Side-chain substitutions in a nanobody directed at L-rhamnose mutarotase

The surface that the nanobody covers on L-rhamnose mutarotase, from an unclassified Microbacterium, is made up of helices, neighbouring strands and an aspartate-rich loop. All structures and binding effects described here are model predictions, and experiments might show something different.

Target sequence: MSTVVEGYRTRLRHGAAERYARTHARIPEHLHAALTRCGLVRWRIWVDGETVFHVIETRDGRERMVERMSALPQVDPAWDAAIAALVDDDPDGSAPLPLVWDSILG

Starting nanobody: QVQLQESGGGLVQPGGSLRLSCAASGSLFRRSSMGWYRQAPGKQRELVAAISPGGSTKYADSVKGRFTISRDNAKNTVYLQMNSLKPEDTAVYYCTARRKSLGTAYWGQGTQVTVSS

The predicted pose of the binder on its target:
Amino acid sequence: MSTVVEGYRTRLRHGAAERYARTHARIPEHLHAALTRCGLVRWRIWVDGETVFHVIETRDGRERMVERMSALPQVDPAWDAAIAALVDDDPDGSAPLPLVWDSILG
Amino acid sequence: QVQLQESGGGLVQPGGSLRLSCAASGSLFRRSSMGWYRQAPGKQRELVAAISPGGSTKYADSVKGRFTISRDNAKNTVYLQMNSLKPEDTAVYYCTARRKSLGTAYWGQGTQVTVSS
């Protein structure tokens, strides 16, 4: 069964990029384990100013992973609060990115 | 699938009041920031009000003192009480839910609010 690879972007509050990067330098092991149980295979994050680019690979789709995570007891309240403080309020800052080329599939 | 269902829109005269409701499915609600955005014809969508999982609120300047956002975690519902309505408040109002640590944003289908002068 193939995994699913998706790109998306999110947006940070003004001036939040350095703290966002520091926060992700050491993801708590229990959080990583929960994400893996919920379907995460690989999640890579790039930051450019206040724009954050994500490439996420999951067993059956990012939305299904998010649903499973949301059904769990809160895994890390401090982590959730720390990230929420850095992410911009505008929901339109979060958007899927279309794949325009794949060197294997053409 | 995450579902957000708005209700409570309608036609009201200037100075009137409406209460919007938005019910969220499943366990999404309790850990999400909930919010209301609005979009008038030909205009960009704008924030009206937001409420964190812990109850902290934020309002657009144009609605402060007139609108109140609240949440009922037992009913998985967020409310927008709109008082002293003006024609400028006419728009489609959208409920939103976000789990910011997971980078998610969900939108309802919208409910029309019309304030006729």

Residues are numbered sequentially along each chain, without an antibody scheme. Each round alters the best design so far, called the template, and is compared with it. Substituted residues always belong to the nanobody, and the partners they contact belong to the target.

Round 1 puts arginine in place of Tyr106, a CDR3 residue that rests against Glu63. The substitution is predicted to destabilize the complex. No reliable binding mode emerges, so it is unclear why a charge complementary to the glutamate does not help.

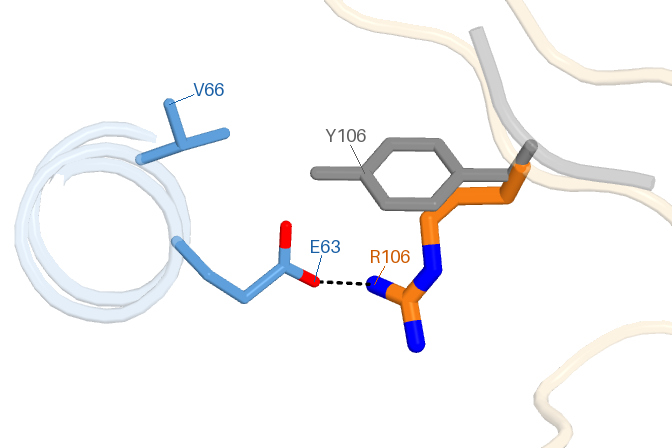
Arginine in place of Tyr106 near Glu63 and Val66, with the old side chain gray, the new one orange and target residues blue, as in all close-ups. Each close-up shows one of several predicted models, with close polar atoms joined by dashes; only those that persist from model to model count as bonds in the text.

Round 2 tries arginine in place of Lys100 in CDR3. The lysine lies along Ala84 and Val87 and forms a salt bridge with Asp89, close to the like charge of Arg13. Here the prediction is a large destabilization, and the nanobody cannot be placed with confidence. Since the charge is conserved, the bulkier guanidinium group may fit poorly between these neighbours.

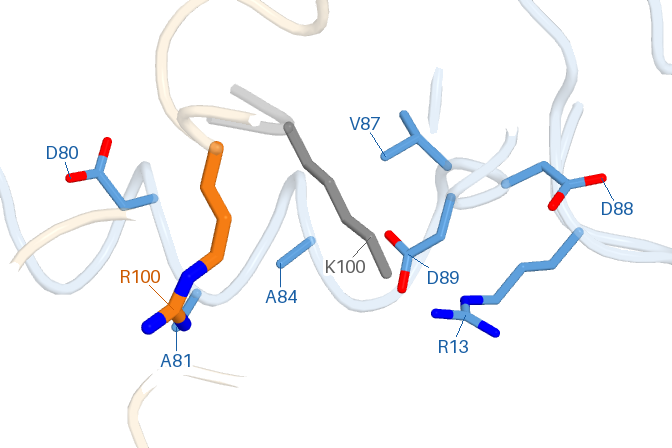
Arginine in place of Lys100, with the target's Arg13, Ala84, Val87 and Asp89.

In round 3, CDR3 receives tryptophan in place of Arg99, valine in place of Thr104 and arginine in place of Ala105. Arg99 forms a salt bridge with Asp80, while Thr104 only grazes Arg62 and Val66, and Ala105 grazes Ser94. Together they are predicted to stabilize the complex, and the variant becomes the template. Trp99 lies across Val66, Met69, Ser70 and Asp80, Val104 meets Val66, and Arg105 rests on Pro91 and hydrogen-bonds to the Asp90 backbone. Burial of the nonpolar helix face plausibly outweighs the lost salt bridge, although no single substitution can be credited.

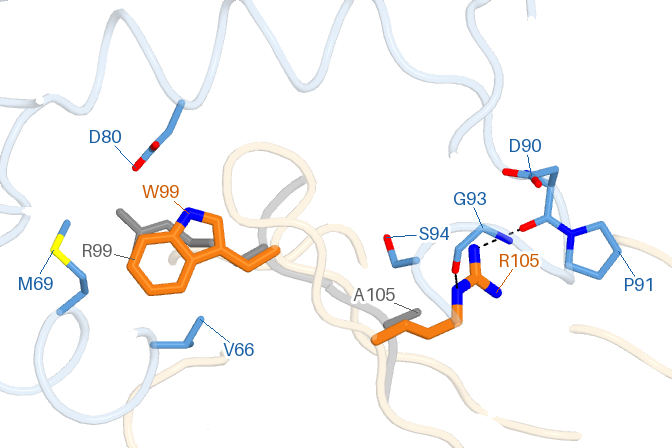
Tryptophan in place of Arg99 and arginine in place of Ala105, with the target's Val66, Met69, Asp80, Asp90 and Pro91.

Round 4 combines lysine in place of Arg31 (CDR1), tyrosine in place of Ala50 (CDR2) and proline in place of Arg105. Arg31 hydrogen-bonds to the backbone of Met69 and Leu72 and contacts Ser70 and Gln74, Ala50 scarcely reaches Asp89, and Arg105 holds Asp90 and Pro91. The set is predicted to destabilize the complex severely, leaving no dependable pose. Loss of either arginine's hydrogen bonding could contribute, as could crowding by the tyrosine.

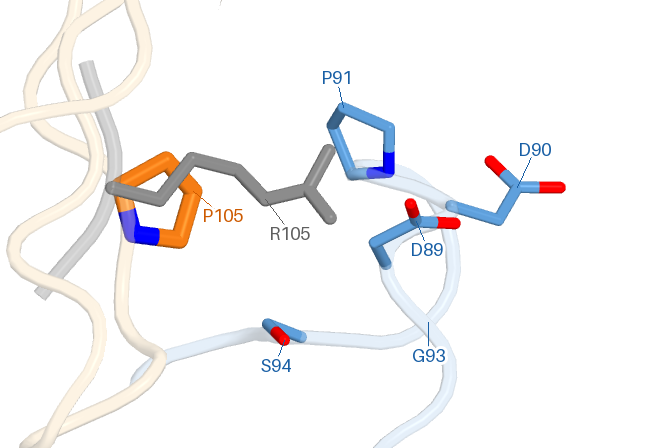
Proline in place of Arg105, beside the target's Asp89, Asp90 and Pro91.

Round 5 brings aspartate in place of Arg31, arginine in place of Ser33 (CDR1) and leucine in place of Ser101 (CDR3). Arg31 has the contacts just described, Ser33 brushes Ala84, and Ser101 hydrogen-bonds to Asp80 and sits against Ile83. A large destabilization is predicted, again without a trustworthy pose. Aspartate cannot donate arginine's hydrogen bonds, nor leucine serine's, but the causes cannot be separated.

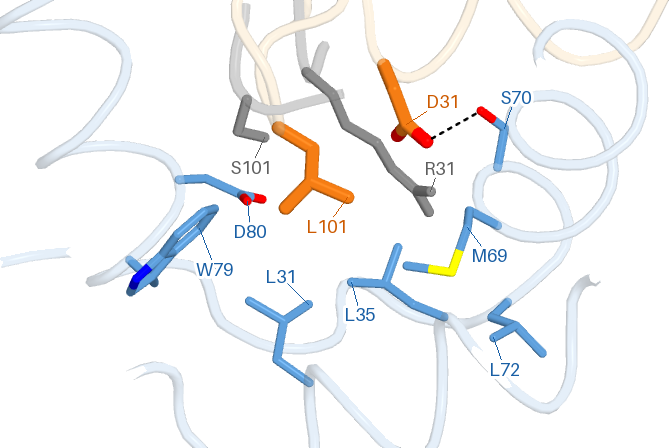
Leucine in place of Ser101 and aspartate in place of Arg31, with the target's Met69, Leu72, Trp79 and Asp80.

Round 6 places tyrosine at both Lys58 (CDR2) and Arg98 (CDR3), with arginine in place of Ser101. Lys58 pairs with Asp88, Arg98 binds Asp90 and the Asp88 backbone, and Ser101 binds Asp80. The combination is predicted to destabilize the complex. Tyr58 finds no lasting partner and Tyr98 rests on Ser94, while Arg101 reaches Tyr8, Trp43 and Trp79 and pairs with Asp80. These gains may not offset a looser hold on the acidic loop, where framework Tyr37 also loses its bond to Asp89.

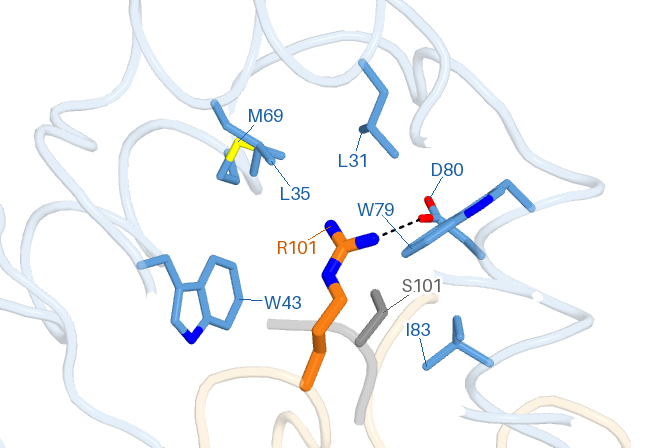
Arginine in place of Ser101, among the target's Trp43, Trp79, Asp80 and Ile83.

Round 7 tests asparagine alone in place of Arg31, the residue bonded to the Met69 and Leu72 backbone. This is predicted to destabilize the complex. Asn31 makes only glancing contact with Asp80, and the salt bridges of the nanobody's Lys58 and Arg98 disappear. Asparagine can donate hydrogen bonds but is probably too short to reach these carbonyls.

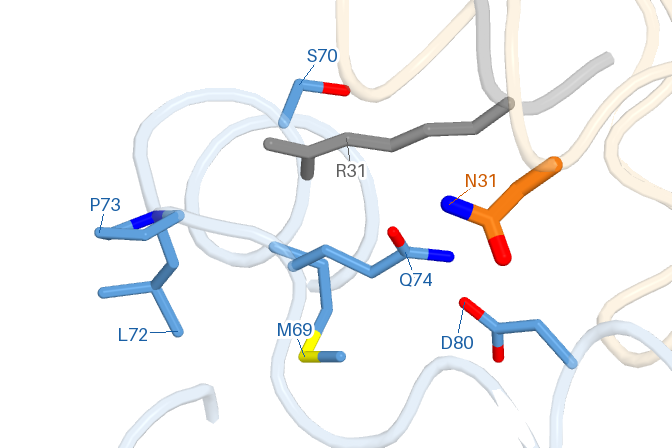
Asparagine in place of Arg31, with the target's Met69, Leu72, Gln74 and Asp80.

Round 8 introduces threonine in place of Lys100, arginine in place of Gly103 and lysine in place of Arg105, all in CDR3. Lys100 engages Ala84, Val87 and Asp89, the Gly103 backbone bonds to Arg62, and Arg105 contacts Asp90 and Pro91. The predicted effect is to destabilize the complex. Thr100 hydrogen-bonds to Asp89, Arg103 extends over Tyr8, Thr10 and Gly93, and Lys105 bonds to the Pro91 backbone. Lost salt bridges from the nanobody's positions 100 and 58 may count for more than the new contacts.

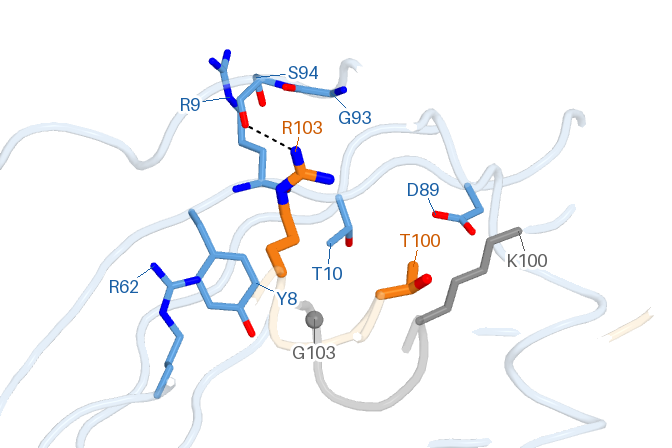
Arginine in place of Gly103 and threonine in place of Lys100, with the target's Tyr8, Thr10, Arg62 and Asp89.

Round 9 sets valine in place of Gly103, whose contact is the backbone hydrogen bond to Arg62. Valine is predicted to stabilize the complex and enters the template. It nestles against Tyr8, Trp43, His54 and Ser94. A compact nonpolar side chain probably fills an aromatic-lined space that glycine leaves empty.

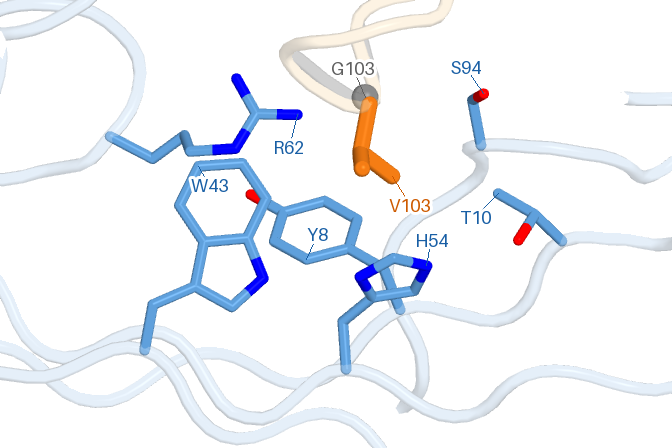
Valine in place of Gly103, among the target's Tyr8, Trp43, His54 and Ser94.

Round 10 uses leucine in place of Arg31, which in this template bonds to the backbone of Met69, Ser70 and Leu72. The complex is predicted to be strongly destabilized. Leu31 hardly reaches Asp80, the nanobody shifts, and its Tyr37 lets go of Asp89 and Pro91. Taken with the asparagine result, this suggests that a long hydrogen-bond donor at the end of the helix helps position the whole binder.

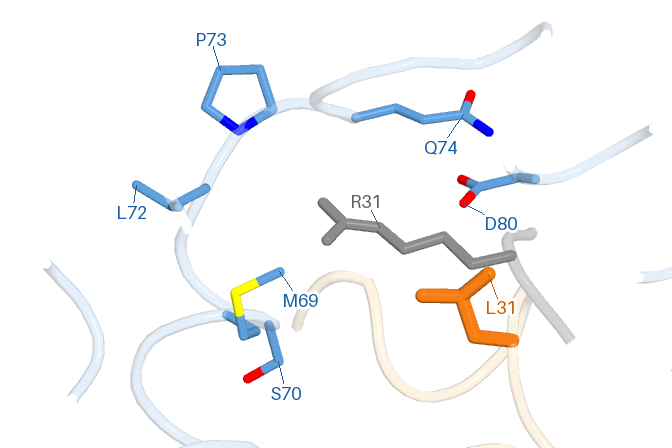
Leucine in place of Arg31, with the target's Met69, Ser70, Leu72 and Asp80.

Round 11 isolates arginine in place of Ser101, the small residue against Asp80 and Ile83. Destabilization of the complex is predicted. Arg101 forms a salt bridge with Asp80 and contacts the target's Leu31, Trp79 and Ile83, but the nanobody's Ser27 and Arg98 lose hydrogen bonds to the target backbone. The site may have too little room to take a large residue without disturbing the rest of the interface.

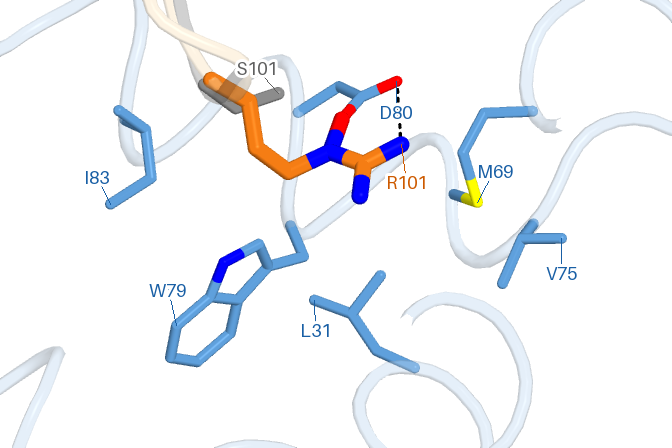
Arginine in place of Ser101, with the target's Leu31, Trp79, Asp80 and Ile83.

In round 12, lysine stands in place of Arg98, which lies on Gly93 and hydrogen-bonds to Ser94 and the Asp88 backbone. The exchange is predicted to destabilize the complex. Lys98 retains only the bond to Asp88. Positive charge alone is apparently not what this position rewards.

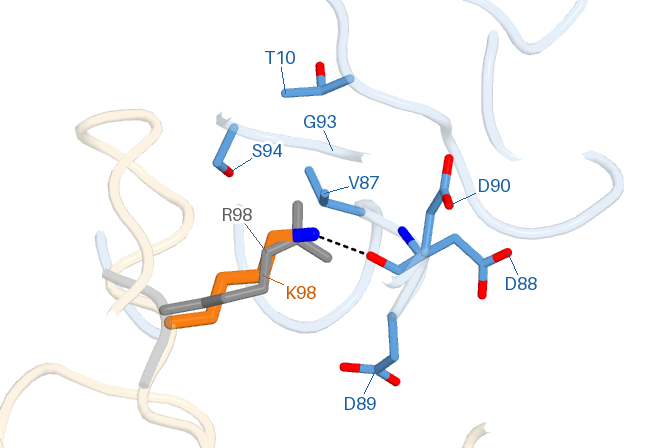
Lysine in place of Arg98, near the target's Asp88, Gly93 and Ser94.

Round 13 alters CDR1, with glutamine in place of Ser27, isoleucine in place of Leu28 and aspartate in place of Ser33. Ser27 bonds to the Ser70 backbone, Leu28 skims Ser70, and Ser33 has no consistent partner. The three are predicted to stabilize the complex and are carried forward. Gln27 rests on Ser70, Ile28 lightly touches Val66 and Ser70, and Asp33 lies near the like charge of Asp89. These contacts do not explain the gain.

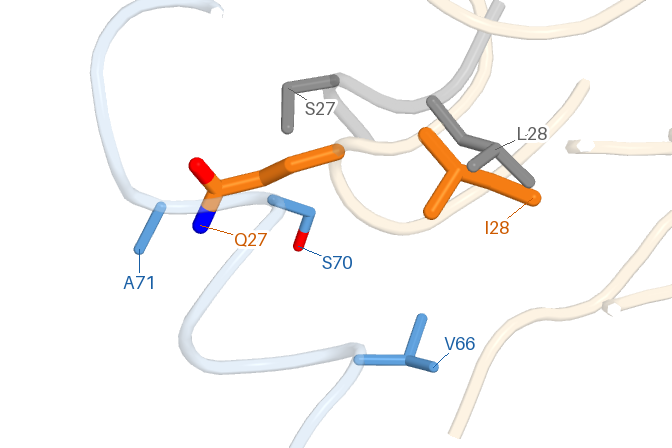
Glutamine in place of Ser27 and isoleucine in place of Leu28, beside the target's Val66, Ser70 and Ala71.

Round 14 puts aspartate in place of Arg98, which now pairs with Asp90 as well as contacting Asp88, Gly93 and Ser94. The charge reversal is predicted to stabilize the complex, giving a new template. Asp98 itself merely sits close to Asp89, an apparently repulsive arrangement. Elsewhere, framework Leu47 meets Asp89 and Val103 regains the backbone bond to Arg62, while Arg105 and Trp107 lose packing on Pro91. The benefit may therefore be indirect, perhaps through the seating of CDR3.

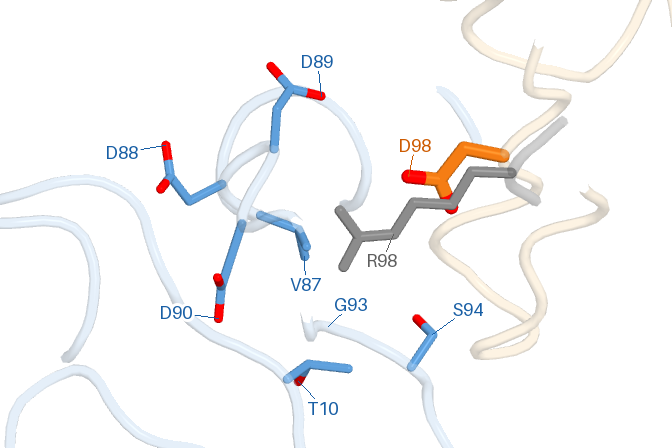
Aspartate in place of Arg98, with the target's Asp88, Asp89, Asp90 and Ser94.

Round 15 has serine in place of Gln27 and isoleucine in place of both Val103 and Arg105. Gln27 by now only skims Ser70, Ala71 and Leu72, Val103 occupies the aromatic site, and Arg105 bonds to the Asp90 and Pro91 backbone. These substitutions are predicted to destabilize the complex greatly. The nanobody binds in another pose, with Ser27 free, Ile103 on Leu35 and Trp43, and the Ile105 backbone bonded to Ser70. Either overfilling the valine's site or removing the arginine's hold could be responsible.

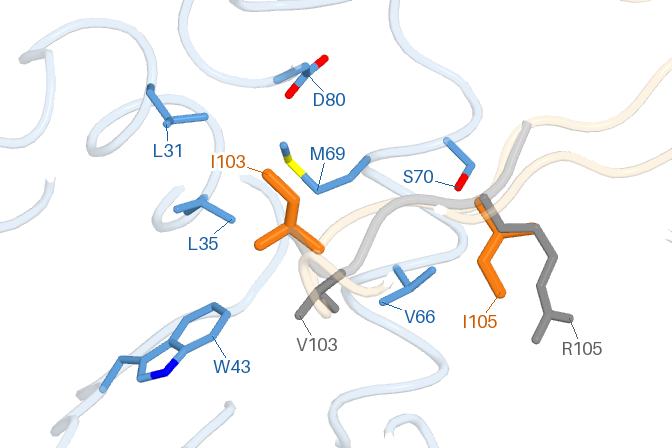
Isoleucine in place of Val103 and Arg105, with the earlier binder laid onto the new pose near the target's Leu35, Trp43 and Ser70.

Round 16 tries glycine in place of Asp98, the residue near Asp89. A large destabilization of the complex is predicted. The pose changes, and Gly98 makes no steady contact. Glycine's flexibility may unsettle the base of CDR3, which would fit a structural role for the aspartate.

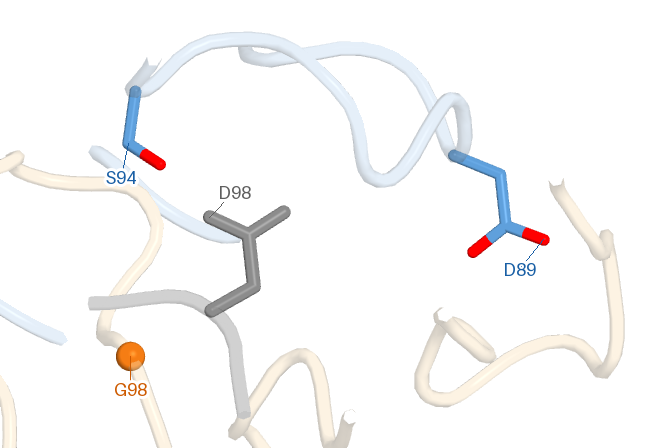
Glycine in place of Asp98, with the target's Asp89 and Ser94.

Round 17 combines arginine in place of Lys58, serine in place of Arg105 and asparagine in place of Tyr106. Lys58 pairs with Asp88 and Asp89, Arg105 binds the backbone of the same loop, and Tyr106 grazes Val66. The variant is predicted to destabilize the complex sharply and has no reliable pose. Serine is probably too short to replace the arginine's bonds, though the other substitutions may share the responsibility.

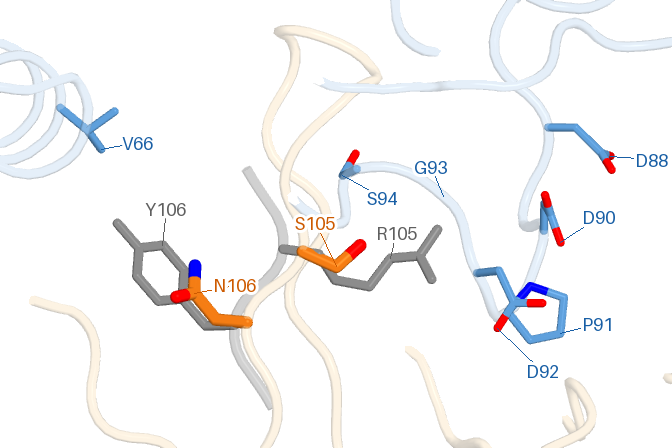
Serine in place of Arg105 and asparagine in place of Tyr106, laid onto the earlier pose near the target's Val66, Asp90 and Pro91.

Round 18 puts asparagine in place of Asp33, which also neighbours Asp89. Removing this charge is predicted to destabilize the complex severely. The nanobody adopts a different pose, in which Asn33 bonds to the Asp90 backbone. As the two side chains are alike in size, the carboxylate itself seems to favor the template's pose, although its target contacts do not show how.

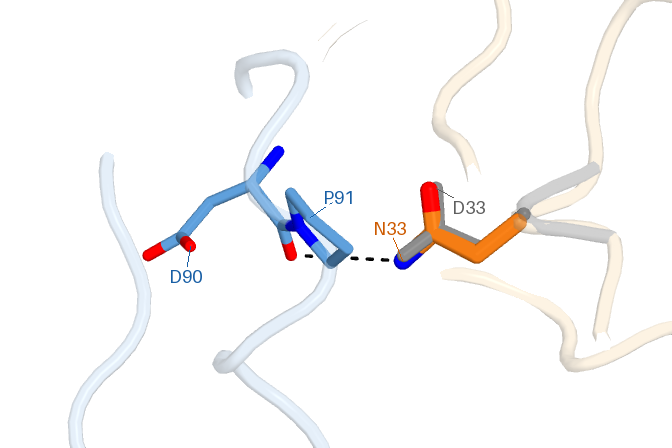
Asparagine in place of Asp33, with the earlier binder laid onto the new pose near the target's Asp90 and Pro91.

The best design overall is the template from round 14, which carries the substitutions of rounds 3, 9, 13 and 14. Its interface is modelled with confidence, and it is predicted to form a far more stable complex than the starting nanobody.

Final nanobody: QVQLQESGGGLVQPGGSLRLSCAASGQIFRRSDMGWYRQAPGKQRELVAAISPGGSTKYADSVKGRFTISRDNAKNTVYLQMNSLKPEDTAVYYCTADWKSLVVRYWGQGTQVTVSS

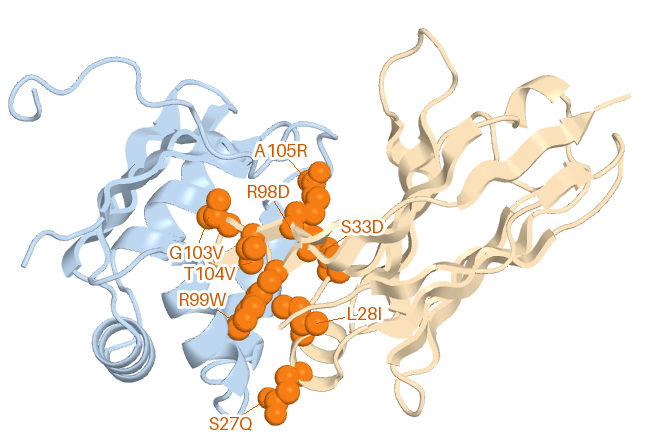
The whole final complex, with the target pale blue, the nanobody pale orange and side chains that differ from the start as orange spheres.

Against this target, the predictions favor a CDR3 with a nonpolar centre. Valine at 103 fits against the target's Tyr8, Trp43 and His54, while the nanobody's Trp99, Leu102 and Val104 cover the helix bearing Val66 and Met69. Polar anchors surround this centre: a long donor, Arg31, for the target backbone at Met69 and Leu72, and a small one, Ser101, for Asp80. The acidic loop is held by the nanobody's Lys58, Lys100 and Arg105, supported by Tyr37 and Leu47, although positions 58, 99, 104 and 105 are varied only in combinations.

The predictions disfavor shorter residues at 31, bulk at 101, and arginine at 100 or 106. They also argue against adding positive charge simply because the target is acidic. Aspartate is preferred to asparagine at the nanobody's position 33, and to arginine, lysine or glycine at 98, even though both positions lie beside the target's Asp89.